The starting design was an 82-residue, three-helix minibinder that laid its first helix across a sheet of the target, a DUF3060 domain-containing protein from Mycobacterium sp. Its other two helices rested against the target's N-terminal stretch. Every structure and binding effect described here was predicted by computation, and none was measured.

Target: MQWSTPCRAVAAAAVAIAFASAAGAPSGHAKNGDTHITGEGVEETVDCNGATLLVDGTRNTVNALGTCWAVSVMGSGHTVVADNVIHDITVYGSNESVFFKNGDPVVWDRGRELGMTNRISHVGS

Starting binder: SNEEKQVLNMLKLRKEYMEFRAEHDGVKDVKLVKLVLKIFEFIINSFEKGEMTEEEAEKLMELLMKIFAPVMEAAREAQEQQ

Modelled complex:
């Protein structure tokens, strides 16, 4: 399968439009208590406060303090370090690193199923 | 090529993520979200089957820019003002 230049342009545009449309609001707390981090090469320290941490963009570093119900990571090149994750960690992107110190979450590496490389590890507290 | 396969796989993950976010966040505009997802499904299937010609890709690009141009322009203007 080799794509022509117009086909490559459609693929790139679709990815960009999906990112712009799905990302929605800037980084911060949502009304339901969730924390959204969307950036390019930024470093953030947040407290999940029992809700879900959602990370998108590229190359962001997120230090999640307190307790996260869940962690969801999309995009590429992120590093997430979480103190405690209760329910699940789901990674949709590639070249993501997610470390959790406590908890026994279900881990879903969706990118790996499509041949992408991610690292999701329990590390000592 | 391997690069093209990786791009196709990222499109699949972006579609799956949009589906997750729609369910997780709740849907404010069900018709728009469903339309966007159907467009992504069409693009992914067309590339996977090898049925998209250069002419079809160019026409599709024009359509995508028309559908999302207001959203992209508003985002660009906000970024330049901030």

Along helix 1, the binder's Leu13, Tyr17 and Phe20 gathered around the target's Tyr92, while its Arg14 and Glu16 formed salt bridges with the target's Asp56 and Arg110, respectively. Each design was made from the best one so far, the incumbent, and compared with it. All replacements were in the binder.

The first design was Ile39→Gly + Glu58→Met + Ala69→Glu. Glu58, in helix 3, had rested on the target's Pro6, while Ile39 in helix 2 and Ala69 in helix 3 had no steady contact. It outperformed the start in silico and became the incumbent. The pose shifted, binder Met52 left the target's Cys7, and none of the new side chains touched the target consistently, so the contacts did not explain the gain.

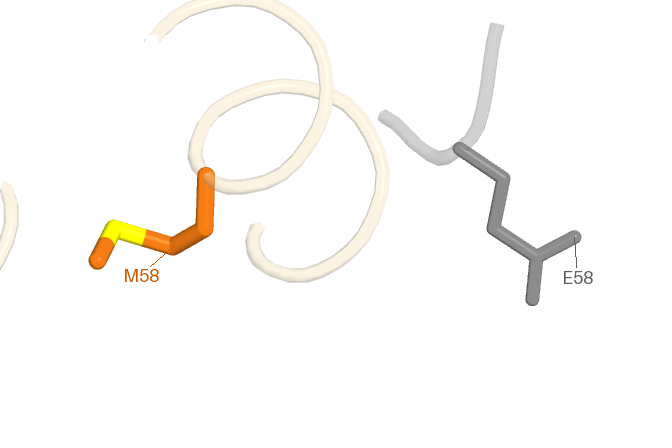
Glu58→Met, with no target residue near enough to draw; in the close-ups the old side chain is gray, the new one orange and target residues blue. The close-ups each come from a single predicted structure, whose polar contacts are dashed; the text goes by what most predictions agree on, which may be fewer bonds.

Next came Arg14→Ile + Tyr17→Arg + Glu77→Gln. In the incumbent, Arg14 paired with the target's Asp56 and leaned on Met74, Tyr17 lay against Met74 and Tyr92, and Glu77 in helix 3 paired with the target's Lys31. This design underperformed badly in silico, with no reliable pose. Giving up the salt bridges and an aromatic ring together may have been too much, but the blame could not be apportioned.

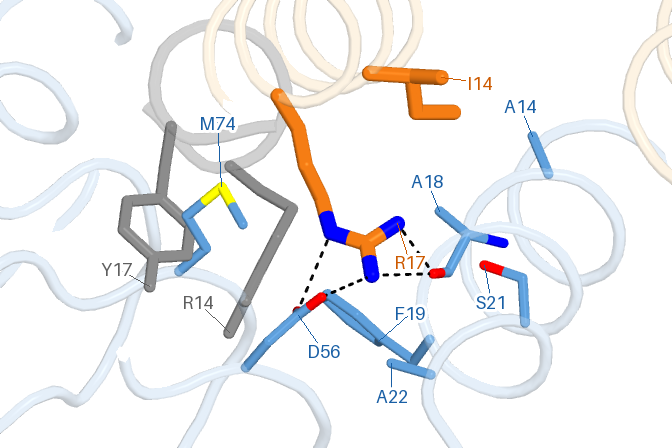
Tyr17→Arg and Arg14→Ile, with target residues including Ala18, Phe19, Asp56 and Met74.

Arg14→Thr + Glu16→Leu + Pro70→Val changed the partner of the target's Asp56, the glutamate that met its Arg110 and Tyr92, and a helix 3 proline that touched its Ala22. In silico it underperformed by a wide margin and could not be placed with confidence. Neither threonine nor leucine can form a salt bridge, so helix 1 plausibly lost its electrostatic anchoring on both flanks.

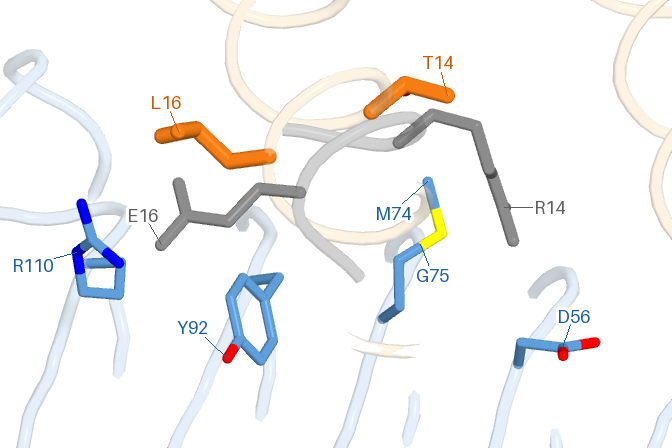
Arg14→Thr and Glu16→Leu near the target's Asp56, Met74, Tyr92 and Arg110.

In Arg14→Lys + Phe20→Met + Ile67→Val, the residues replaced were the arginine at the target's Asp56, a phenylalanine covering its Leu54, Ser72 and Tyr92, and a helix 3 isoleucine on its Phe19. The result was severe underperformance in silico and an uncertain pose. Conservative replacements still change geometry: lysine lacks arginine's flat, forked tip, methionine has no ring, and valine is shorter than isoleucine. Any of these could have mattered.

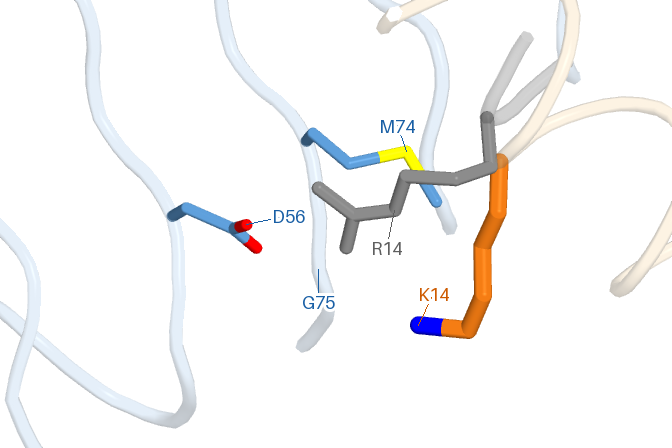
Arg14→Lys beside the target's Asp56, Met74 and Gly75.

Glu16→Leu was then tried alone, at the residue that lay on the target's Tyr92 and paired with Arg110. It underperformed the incumbent heavily in silico, leaving no trustworthy pose. The likely reading was that this version of the interface depended on the charge pair, and that a hydrophobic contact could not make up for it.

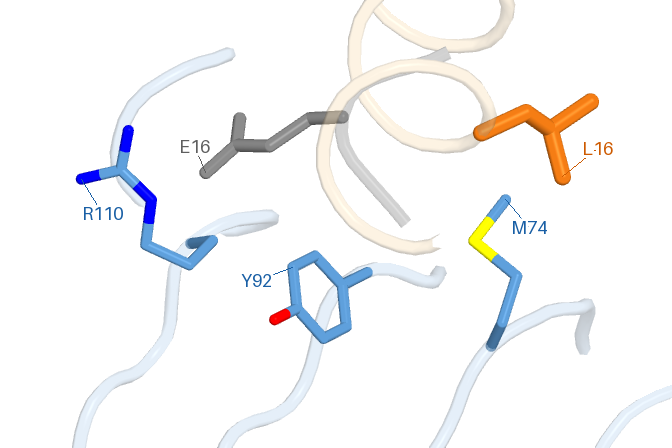
Glu16→Leu laid onto the incumbent's pose, with the target's Met74, Tyr92 and Arg110.

Gln6→Glu + Arg14→Asn + Glu16→Gln involved a glutamine that only grazed the target's Met116, along with the partners of its Asp56 and Arg110. This combination greatly underperformed in silico, and its placement was unresolved. Amides can hydrogen bond but carry no charge, which suggested that polarity alone was a poor substitute, although no replacement was isolated.

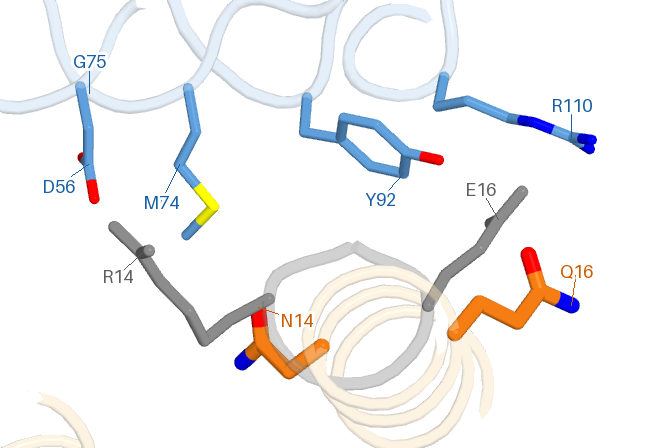
Arg14→Asn and Glu16→Gln, with the target's Asp56, Met74, Tyr92 and Arg110.

The following design was Leu13→Val + Glu51→Lys + Glu73→Lys. Leu13 nestled among the target's Tyr92, Arg110, Gly111, Leu114 and Met116. Glu51, in a loop, had no steady contact, and Glu73 in helix 3 brushed the target's Ala25 and Lys31. Underperformance in silico was large, with no dependable pose. Valine is shorter and less comfortable in a helix, so it may have underfilled the pocket, though the charge reversals could also have contributed.

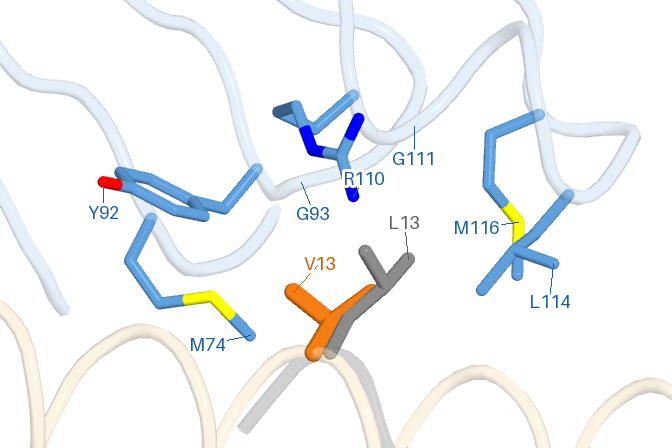
Leu13→Val laid onto the incumbent's pose, among target residues including Tyr92, Arg110, Leu114 and Met116.

Arg14→Phe + Gly50→Met + Arg76→Asp combined a change at the Asp56 and Met74 contact with changes at loop and helix 3 positions that had no regular hold on the target. It fell far behind, underperforming in silico without a convincing pose. A phenyl ring could suit Met74 but offers a carboxylate little. Losing a loop glycine might also have strained the binder.

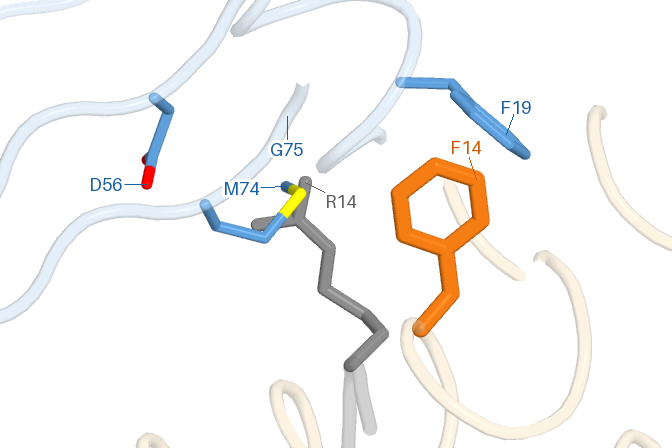
Arg14→Phe with the target's Phe19, Asp56, Met74 and Gly75.

Phe20→Tyr + Glu69→Ala + Glu77→Arg altered the ring over the target's Leu54, Ser72 and Tyr92, restored the original alanine at a noncontacting position, and reversed the charge paired with the target's Lys31. In silico, the design underperformed sharply and gave no clear pose. Arginine facing lysine could have been repulsive, so the result said little about the tyrosine itself.

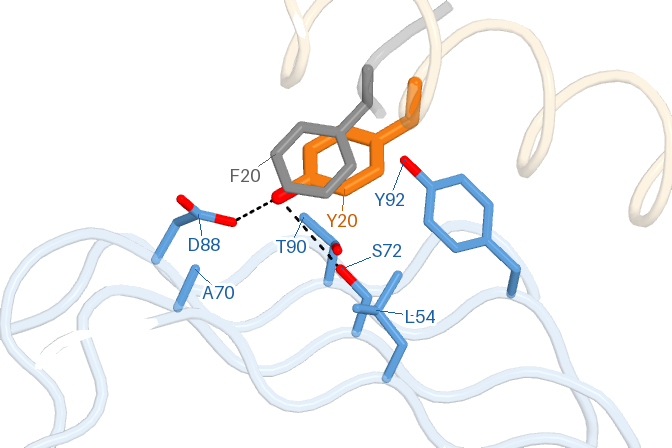
Phe20→Tyr near the target's Leu54, Ser72, Asp88, Thr90 and Tyr92.

Arg14→Val was a single replacement of the residue touching the target's Asp56 and Met74. It underperformed drastically in silico, and no pose could be trusted. Here the loss belonged to position 14 alone. A short, branched, neutral side chain presumably supplied neither the reach nor the charge that this incumbent relied on.

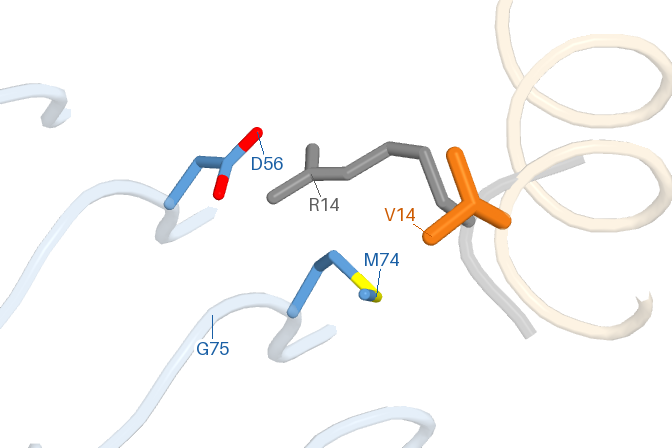
Arg14→Val laid onto the incumbent's pose, with the target's Asp56, Met74 and Gly75.

With Tyr17→Val + Pro70→Trp + Glu80→Trp, the old contacts were the target's Met74 and Tyr92 for the tyrosine, Ala22 for the proline, and a glancing touch of Lys31 for the helix 3 glutamate. The design underperformed by a long way in silico and lacked a credible pose. Valine probably left a gap over the sheet, while the bulky tryptophans may have crowded helix 3.

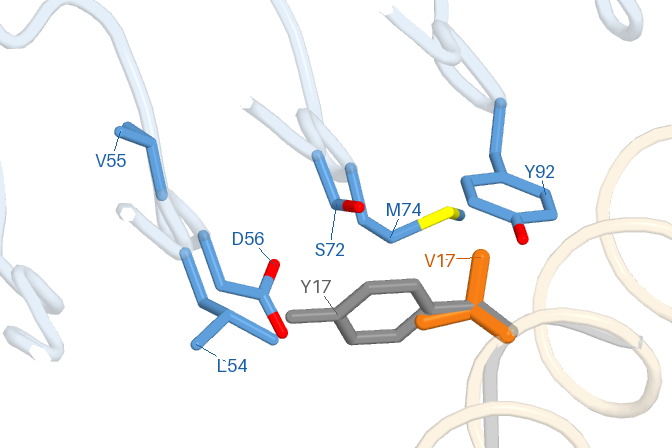
Tyr17→Val laid onto the incumbent's pose, with target residues including Leu54, Ser72, Met74 and Tyr92.

Tyr17→Arg by itself exchanged the ring lying on the target's Met74 and Tyr92 for a long cation. The outcome in silico was steep underperformance, with no settled pose. With the rest of this incumbent unchanged, arginine apparently could not compensate for the lost aromatic packing.

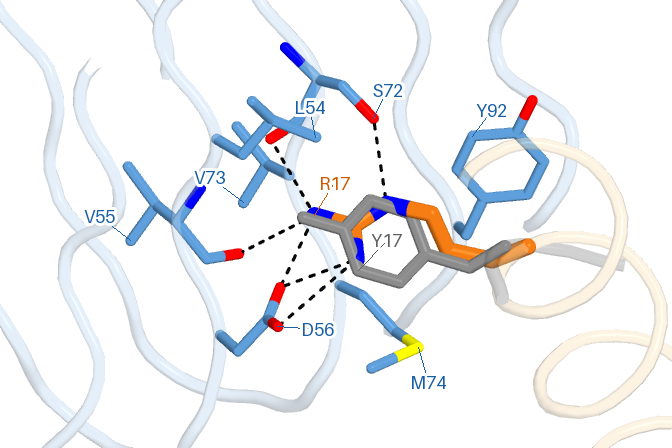
Tyr17→Arg near the target's Leu54, Asp56, Ser72, Met74 and Tyr92.

Leu13→Tyr + Tyr17→Val + Pro70→Arg changed the leucine in the pocket by the target's Leu114 and Met116, the ring on its Met74 and Tyr92, and the proline at its Ala22. This design underperformed substantially in silico, and its position stayed uncertain. Tyrosine may have overfilled one spot while valine underfilled the next, but the effects could not be separated.

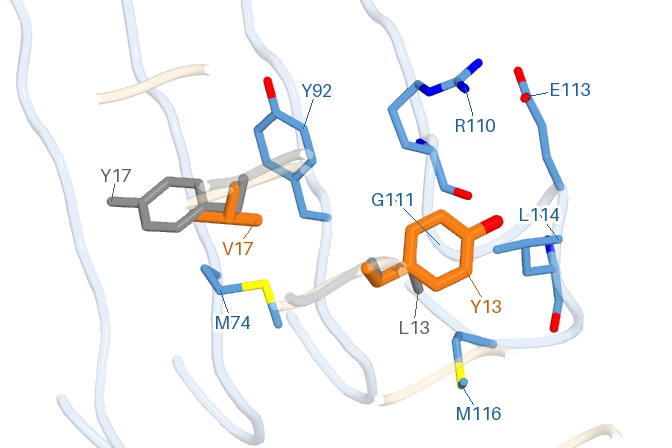
Leu13→Tyr and Tyr17→Val laid onto the incumbent's pose, with target residues including Met74, Tyr92, Arg110 and Leu114.

Gln6→Leu + Phe20→Lys + Glu77→Met replaced the light contact with the target's Met116, the ring on its Leu54, Ser72 and Tyr92, and the partner of its Lys31. It underperformed strongly in silico. In a shifted pose, Lys20 lay against Ser72 and Tyr92, hydrogen bonded to Ser72 and formed a salt bridge with Asp88. Leu6 still only skimmed Met116, and Met77 had no steady contact.

Elsewhere, binder Arg21 gained a hydrogen bond to the target's His36, binder His24 traded its bond with Asp34 for one with the backbone of Asn32, and binder Leu13 left Gly111. The new polar contacts seemingly did not repay the loss of the ring and the Lys31 pair.

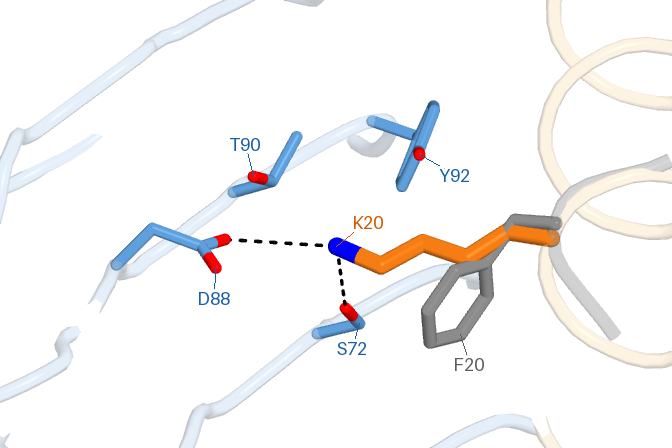
Phe20→Lys, with the old binder laid onto the new pose, beside the target's Ser72, Asp88, Thr90 and Tyr92.

Tyr17→Arg + Phe20→Tyr + Glu80→Gln changed the ring on the target's Met74 and Tyr92, its neighbor on Leu54, Ser72 and Tyr92, and the glutamate just reaching Lys31. The design outperformed the incumbent in silico and took its place. Arg17 stretched across Leu54, Ser72, Met74 and Tyr92, formed a salt bridge with Asp56, and hydrogen bonded to both the side chain and backbone of Ser72. Tyr20 rested on Ser72, Thr90 and Tyr92 and hydrogen bonded to Asp88. Gln80 made no steady contact.

As the pose shifted, binder Met18 settled on the target's Met74 and binder Arg21 on Leu54. Binder Arg14 gave up Asp56, Asn9 lost its hydrogen bond to the backbone of Leu114, and Leu13 came off Gly111. Since Arg17 had underperformed alone, it evidently needed its companions. Perhaps Tyr20, keeping a ring while reaching Asp88, steadied a pose in which Arg17 could take over Asp56, though a role for Gln80 could not be excluded.

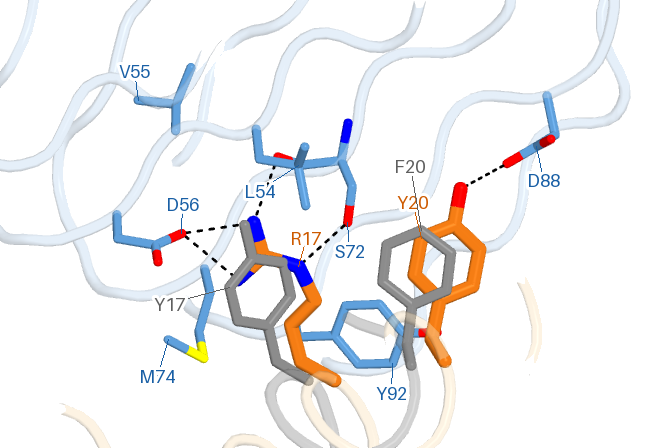
Tyr17→Arg and Phe20→Tyr, with target residues including Asp56, Ser72, Met74, Asp88 and Tyr92.

Glu16→Leu was applied to this new incumbent, in which the glutamate still touched the target's Tyr92 and paired with Arg110. It outperformed in silico and was kept. Leu16 packed against Tyr92 and Arg110, and the pose moved so that binder Leu13 regained Gly111. The same replacement had cost a great deal earlier. Probably the polar anchors at positions 17 and 20 had made the salt bridge dispensable, letting leucine exploit the tyrosine ring and the nonpolar stem of the arginine.

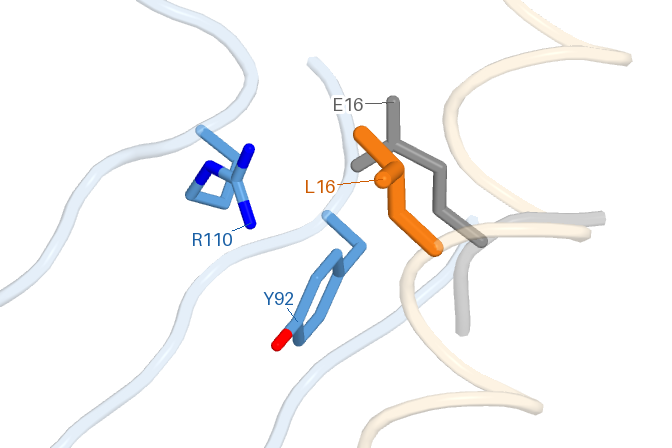
Glu16→Leu beside the target's Tyr92 and Arg110.

That design was the best overall, far outperforming the start in silico with a confidently predicted interface. It carried Glu16→Leu + Tyr17→Arg + Phe20→Tyr + Ile39→Gly + Glu58→Met + Ala69→Glu + Glu80→Gln.

Final binder: SNEEKQVLNMLKLRKLRMEYRAEHDGVKDVKLVKLVLKGFEFIINSFEKGEMTEEEAMKLMELLMKIFEPVMEAAREAQQQQ

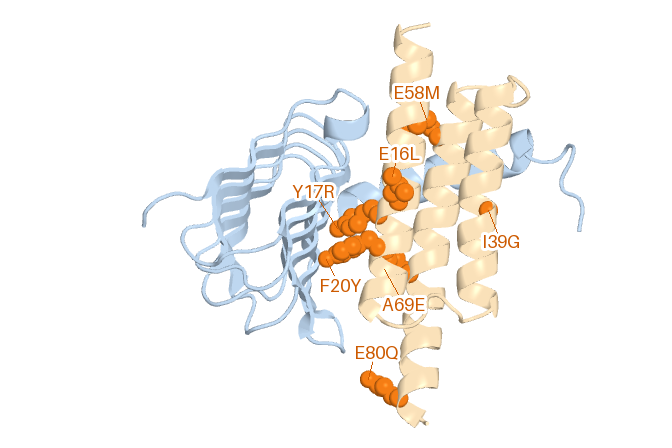
The final complex, with the target pale blue, the binder pale orange and side chains that differ from the start as orange spheres.

For this target, the predictions favored a helix laid across the sheet, with nonpolar packing around Tyr92 and polar groups reaching the nearby aspartates. On the binder, that meant leucine at 13 in the pocket by the target's Leu114 and Met116, and arginine at 17 for Asp56 and Ser72 together with tyrosine at 20 for Asp88. Leucine at 16 was favored only once that pair was present; before then, glutamate did better. The best design also kept Arg14 on the target's Met74, His24 bonded to Asp34 and Glu77 paired with Lys31.

The predictions argued against replacing Arg14 while it was the partner of Asp56, and against introducing Arg17 alone. Designs that resized Leu13, put valine at 17, removed the ring at 20 or gave up the acid at 77 also fared poorly, though always with other replacements present. The modelled interface gave up a salt bridge successfully only when other polar anchors were in place.